Mutating a minibinder against a Selenomonas helix-turn-helix protein

The target was a helix-turn-helix domain-containing protein from Selenomonas.

Target sequence: MNEKKTLLHDVQQYVKKHFVPRTDETSTTVARQTFAFLGATDVRSFQKGALSAAVKDALLQDIQAMLTPGFRELLFDLIRKKGLKNADLYRRATLTKAHFSKIKNDERYHPSKDTVLALALALKLTLDETQEFLKRAGYTLTDSSKTDLIVRFFIERQMYDVDEVNSVLDELGLPPITNKKETKERKDGW

Starting binder: PSVEDIGHALYYKLASLRRQGYNVTEEIAFELGDAVIEYYRLSEKEAEVIRRVVEFYLEDLGEVSARERRRTIRRIVREILGQ

Computed backbone of the complex, before any changes:
């Protein structure tokens, strides 16, 4: 009980210290994440016009990431190096077997950023490893996402329990990164 | 990546944008197709494949099954590239 309240307090202070509200301007990783960031914020702006150069570049980066060989290779290389069984991994990540099977077997399925974050936690990756893992999936951590900051907080402190991350997200009014009831292709997956 | 793979990624991204609530107009779809053609330095025949994939997207707006999508894109590639 007291440790949980201390953790929540520490996460809140971390978010307050590091959170950068979204602007049309950039974070340090904006070039690779512009579409993902804009997609969360700029839905209305995109619908009003033709592709700006920045939006076009972000969309091309997303397409390139979907076509970049090696996310699945990196994932399974890490599973092997960590000595994990597939069942251990997807249970830690709070993914169903069916969802993990889709990641493994469907070369055209591209998992959501939240799914990739859950896998990074389940693999117990360092921050540097997490950034590379996200990059291979076409994502990055940004200071303009409270969820990213909370996940980063956990990883920096070697805390890897996805259920605990989801509990903290819930206390802060944020959706979970995964849940066990999602067994089918979600709208943000491909 | 093959032009078939590029076509699948493009189709999926267009359908995903529409599903997320974006207004993916014909102009936007072809503009993204042209950007893909330029980025990957596709040949004239490969560019034709990509434009046909955009046309296919515009006909069904991402509503066909993944199986039908794969069949259709493979047919487009075969017809244009002779494979």
């Amino acid at each position: 009980m007291n440790e949980k309240k201390t953790l929540l307090h520490d996460v809140q202070q971390y978010v307050k210290k590091h959170f950068v509200p979204r602007t049309d301007e950039t974070s340090t990783t904006v070039a690779r994440q512009t579409f993902a960031f804009l997609g969360a914020t700029d839905v209305r702006s995109f619908q009003k016009g033709a592709l700006s150069a920045a939006v076009k570049d972000a969309l091309l980066q997303d397409i390139q990431a979907m076509l970049t060989p090696g996310f699945r290779e990196l994932l399974f290389d890490l599973i092997r190096k960590k000595g994990l069984k597939n069942a251990d991994l997807y249970r830690r990540a709070t993914l169903t077997k069916a969802h993990f099977s889709k990641i493994k077997n469907d070369e055209r399925y591209h998992p959501s950023k939240d799914t990739v974050l859950a896998l990074a936690l389940a693999l117990k990756l360092t921050l540097d490893e997490t950034q590379e893992f996200l990059k291979r999936a076409g994502y990055t951590l940004t200071d303009s996402s409270k969820t990213d900051l909370i996940v980063r907080f956990f990883i920096e402190r070697q805390m890897y329990d996805v259920d605990e991350v989801n509990s903290v997200l819930d206390e802060l009014g944020l959706p979970p990164i995964t849940n066990k009831k999602e067994t089918k292709e979600r709208k943000d997956g491909w | 990546p093959s032009v078939e793979d590029i076509g699948h990624a493009l189709y999926y991204k267009l359908a995903s944008l529409r599903r997320q609530g974006y207004n993916v107009t014909e102009e936007i779809a072809f503009e993204l197709g042209d950007a893909v053609i330029e980025y990957y330095r596709l040949s004239e025949k490969e560019a034709e494949v990509i434009r046909r994939v955009v046309e296919f997207y515009l006909e069904d707006l991402g509503e066909v099954s993944a199986r039908e999508r794969r069949r259709t894109i493979r047919r487009i590639v075969r017809e244009i590239l002779g494979q």

All structures and effects on binding described here are computed predictions and may be mistaken.

The first mutant combined S16->V and R19->M in binder helix 1, and it scored above the starting design. Neither position touched the target steadily, before or after, so their contacts did not explain the gain. Nearby, binder K13 acquired a hydrogen bond to the backbone of target G138. With both mutations kept, this mutant became the reference.

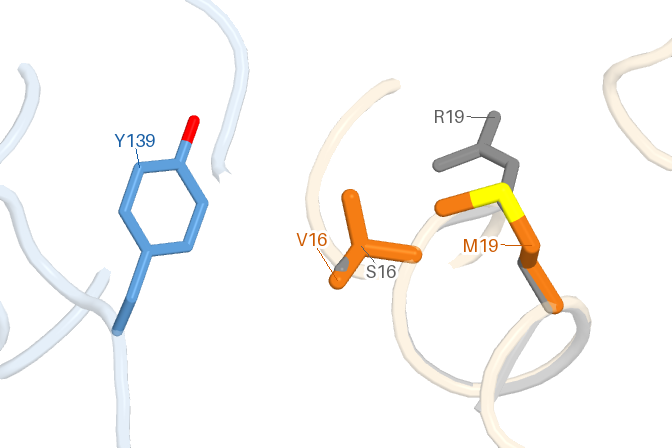
S16->V and R19->M near target Y139, with the old binder laid onto the new pose, old side chains in gray, new ones in orange and target residues in blue. Each close-up shows one of several predicted models, with close polar atoms joined by dashes; the description keeps to bonds found in a majority of the models.

A9->E in helix 1, paired with Y39->T in helix 2, scored far below the reference and gave no reliable binding pose. A9 had nestled against target M66, L67 and W190, a greasy site probably ill suited to a charge. Y39 had hydrogen-bonded to target Q64, which the shorter threonine might not reach.

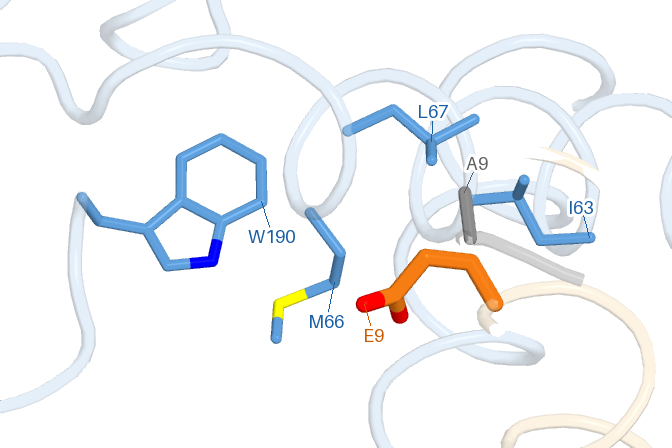
A9->E beside target I63, M66, L67 and W190.

With L17->Q and Q20->R in helix 1, the design fell far below the reference. The binder shifted, and position 17 traded its hydrophobic contact with target L59 for one with F37. Q20 had only grazed the target near K113, and arginine found no steady partner, perhaps because it brought one positive charge toward another.

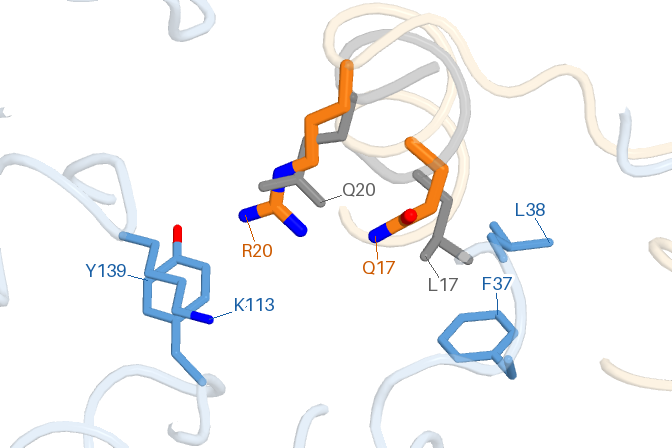
L17->Q and Q20->R with target F37, L38, K113 and Y139, the old binder laid onto the new pose.

Y22->L, in the loop after helix 1, scored above the reference. Tyrosine had lain against target T34, L38 and F46, whereas leucine settled among T26, V30, A31, T34, F35 and F46. A branched hydrocarbon with no hydroxyl to bury apparently suited this largely nonpolar pocket. Binder V16 also came to rest on target Y139, and binder Q20 hydrogen-bonded to target K113. This mutant became the new reference.

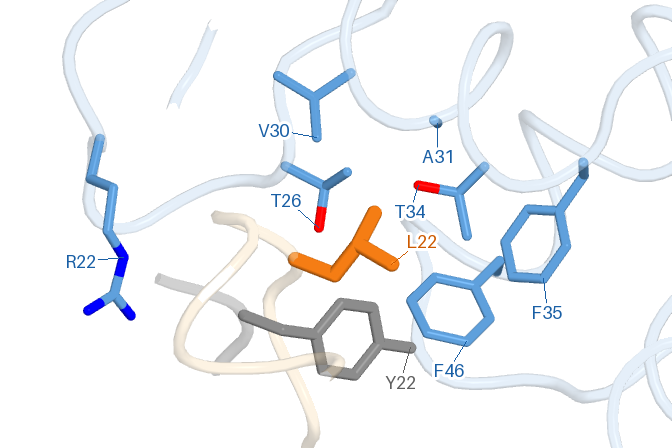
Y22->L among target R22, T26, V30, A31, T34, F35 and F46.

A mutant carrying L10->K, Y12->F and L32->V landed far below the reference, with no trustworthy placement on the target. Binder L10 had skimmed target I63, Y12 had sat against Y139 and W190, and L32 in helix 2 had covered L51, L59 and I63. The added charge, the missing hydroxyl or the shortened side chain could each have been responsible.

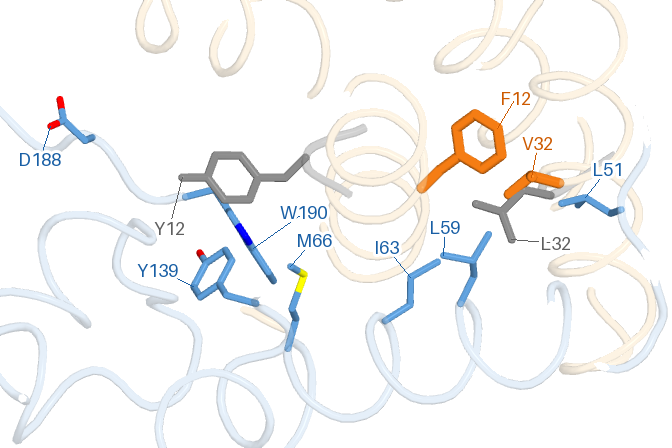
Y12->F and L32->V laid onto the earlier pose, with target L51, L59, I63, M66, Y139, D188 and W190.

L22->V together with E31->Q scored below the reference. Of leucine's pocket contacts, valine retained only target F46, suggesting it was too short. In helix 2, Q31 preserved the hydrogen bond to the backbone of target L51 and added one to that of G49, so the underfilled pocket seemed the likelier cause.

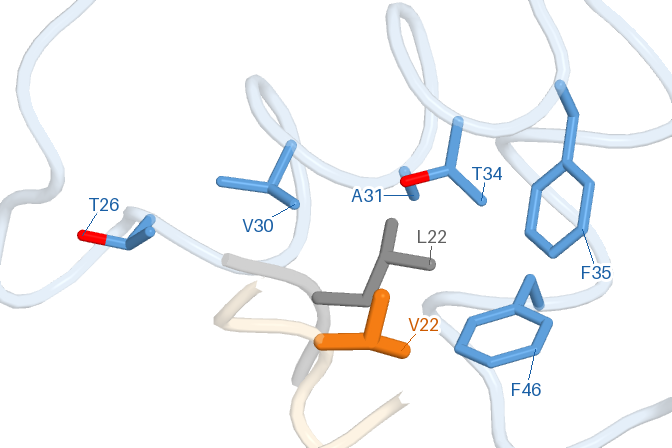
L22->V with target T26, V30, A31, T34, F35 and F46.

The helix 1 pair H8->F and M19->W also came in below the reference. Position 8 left target W190 and merely brushed H110, while the tryptophan at 19 found no lasting contact. The binder moved, breaking the salt bridge from its D5 to target R108. Larger rings had evidently bought no useful packing.

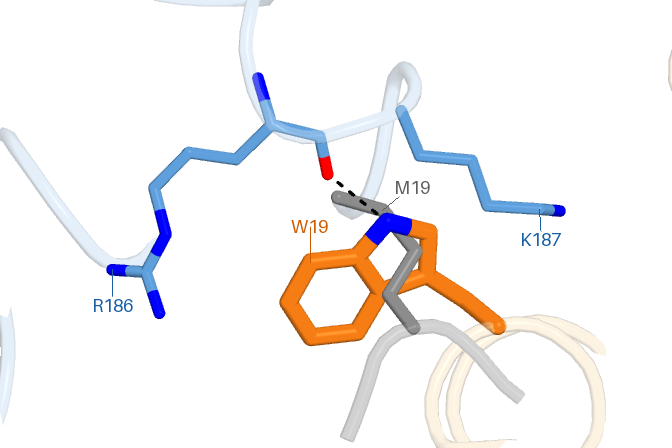
M19->W near target R186 and K187.

Combining V16->S, L22->F and E31->D put the design below the reference. Phenylalanine reached the same pocket residues as leucine, but serine gave up the contact with target Y139. Aspartate, one carbon shorter than glutamate, lost the hydrogen bond to the backbone of target L51. These two losses offered a plausible explanation.

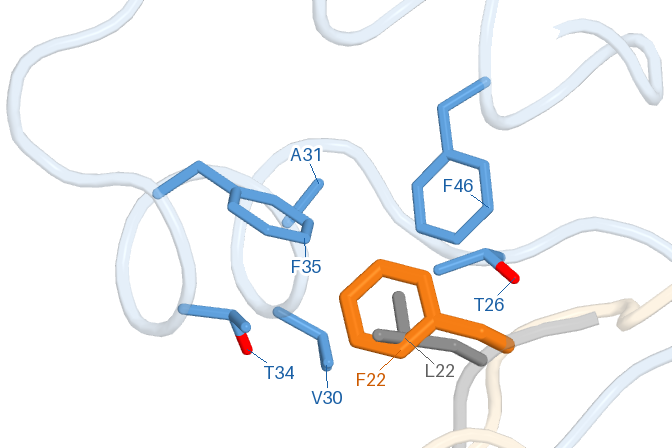
L22->F with target T26, V30, A31, T34, F35 and F46.

The mutant with H8->N, V16->S and Y40->F scored below the reference. N8 still touched target W190, and F40 in helix 2 added target I63 to its contact with L67. Serine again let go of target Y139, however, and binder K13, Q20 and E31 each lost a hydrogen bond, which may have outweighed the extra packing.

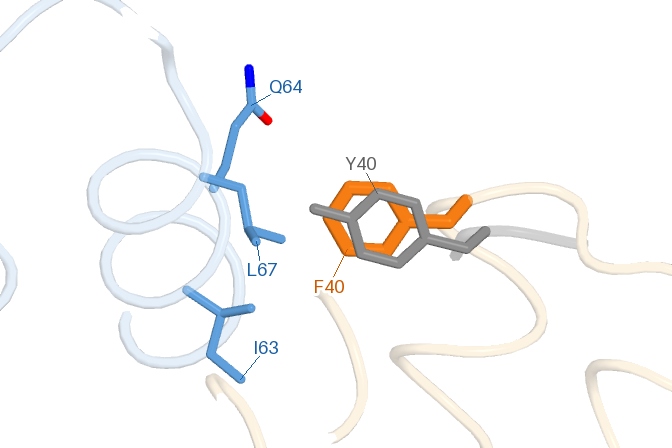
Y40->F beside target I63, Q64 and L67.

A9->H with Q20->R dropped far below the reference, leaving the pose uncertain. Histidine probably crowded the space where alanine had met target L67 and W190. Arginine replaced a glutamine that had hydrogen-bonded to target K113, where a positive charge would likely be repelled.

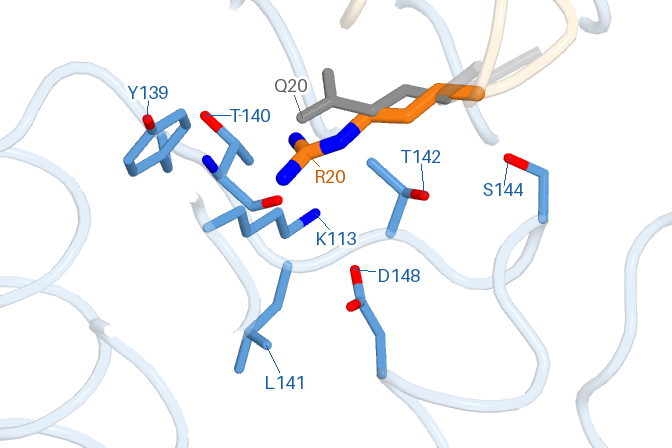
Q20->R laid onto the earlier pose, with target K113, Y139, T140, L141, T142, S144 and D148.

Y12->G plus L32->F likewise scored far below the reference, and no dependable complex emerged. Glycine removed the ring that had rested on target Y139 and W190, and it also tends to weaken helices. Phenylalanine added bulk where leucine had met target L51, L59 and I63. This mutant alone could not separate the two effects.

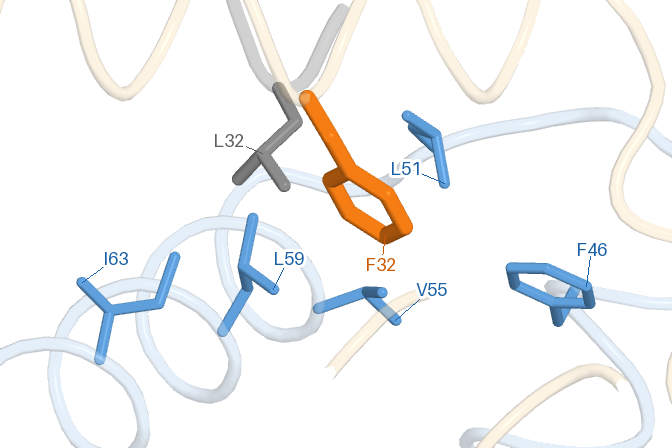
L32->F with target F46, L51, V55, L59 and I63.

For Q20->N and L22->F, the result was far below the reference. F22 held most of the pocket contacts, missing only target T26. The shorter N20 lost glutamine's hydrogen bonds with target K113 and S144 and only grazed that region, while binder V16 slipped off target Y139. This suggested that the end of helix 1 had come loose.

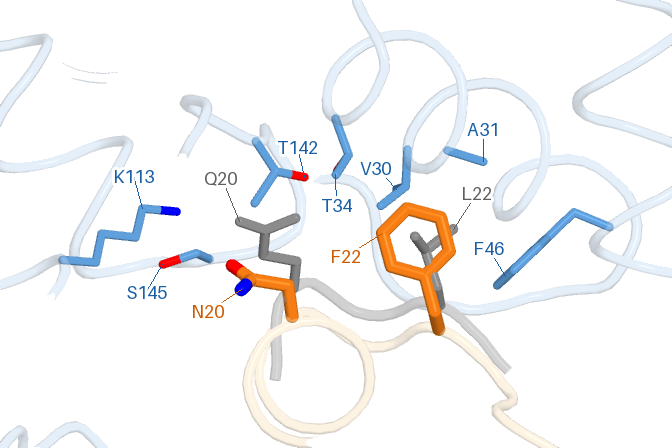
Q20->N and L22->F with target V30, A31, T34, F46, K113, T142 and S145.

Y12->L, accompanied by R69->Y in helix 4, scored below the reference. Leucine contacted target M66 and H110 in place of the aromatic Y139 and W190, and Y69 lacked arginine's hydrogen bond to the backbone of target G189. Binder H8 and A9 also parted from W190, so the hold on the target's C-terminal tail appeared to suffer.

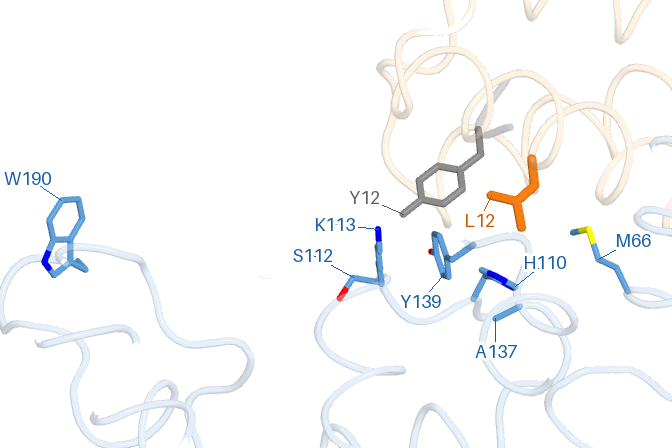
Y12->L with target M66, H110, S112, K113, A137, Y139 and W190.

On its own, R69->E placed the design below the reference. The hydrogen bond to target G189 vanished, and binder H8 and A9 again lost target W190. Glutamate cannot donate a hydrogen bond to a backbone carbonyl and may have been repelled by target D188. Arginine therefore seemed to help hold the tail in place.

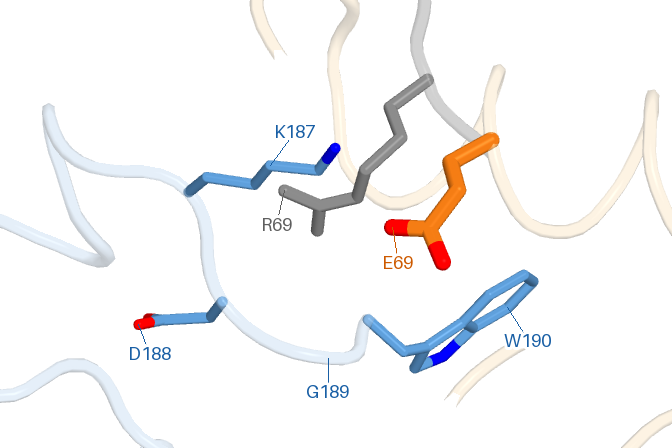
R69->E near target K187, D188, G189 and W190.

The combination of Q20->D, E27->A and E31->Q scored far above the reference. D20 turned the hydrogen bond with target K113 into a salt bridge and hydrogen-bonded to T142 through backbone, despite lying near the like-charged D148. Q31, whose amide can both donate and accept, bonded to the backbones of target G49 and L51. Position 27 barely reached target G49 in either form. Binder Y12 also gained a hydrogen bond to the backbone of target K113. The salt bridge was an appealing explanation, though no mutant isolated it. All three mutations passed into the new reference.

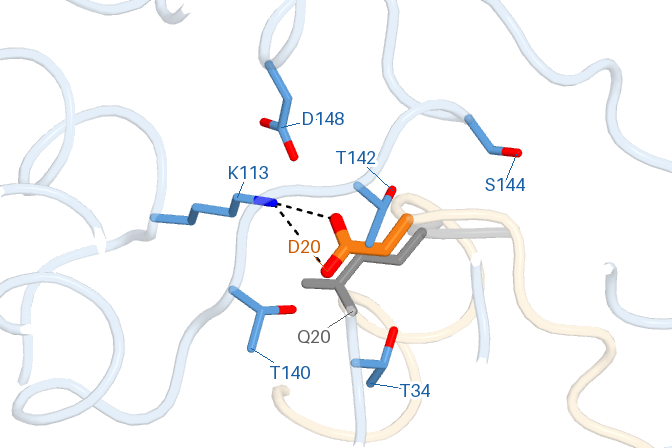
Q20->D with target T34, K113, T140, T142, S144 and D148.

I6->L with L32->F scored about level with the reference, which stayed unchanged. L6 in helix 1 leaned more fully on target L67, and F32 touched target L59 and I63 just as leucine had. Since phenylalanine was tolerated here, Y12->G looked the likelier cause of the earlier collapse, although the surrounding sequence differed.

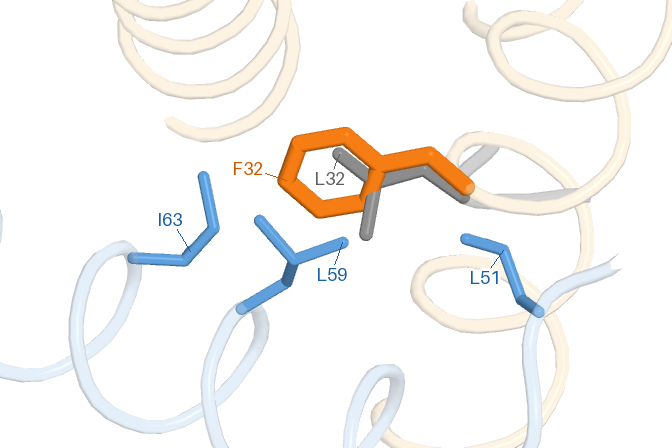
L32->F beside target L51, L59 and I63.

The best design carried S16->V, R19->M, Q20->D, Y22->L, E27->A and E31->Q. It scored far above the start, with a confidently predicted interface.

Final binder: PSVEDIGHALYYKLAVLRMDGLNVTEAIAFQLGDAVIEYYRLSEKEAEVIRRVVEFYLEDLGEVSARERRRTIRRIVREILGQ

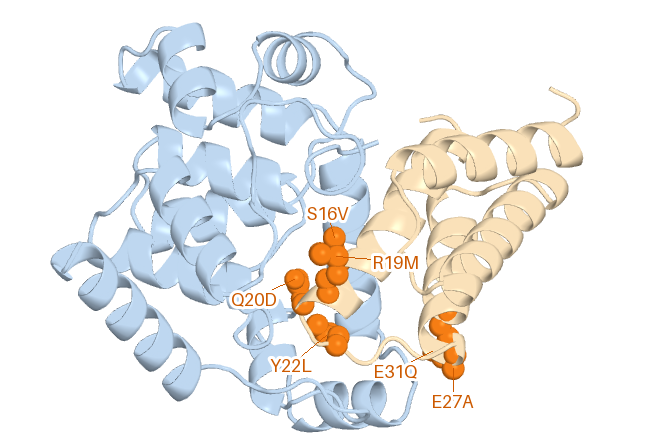
The final complex, with the target in pale blue, the binder in pale orange and side chains that differ from the start as orange spheres.

The predictions favored a hydrophobic core on this target, with binder A9, L17, I28, L32, A35, Y39 and Y40 covering the surface from target F46 to L67. Leucine at binder position 22 filled the pocket around target V30, F35 and F46, while Y12 and V16 packed on target Y139. Around this core, the favored polar partners were binder D20 for target K113, D5 for R108, K13 for D62, Q31 for the G49 and L51 backbone, and R69 for the tail at G189.

The clearest single-mutation evidence supported leucine over tyrosine at 22 and arginine over glutamate at 69. More tentatively, since they came with other mutations, the predictions argued against larger or charged residues at 9, replacing the tyrosine at 12, serine at 16, arginine or asparagine at 20, and shortened side chains at 22, 31 and 39.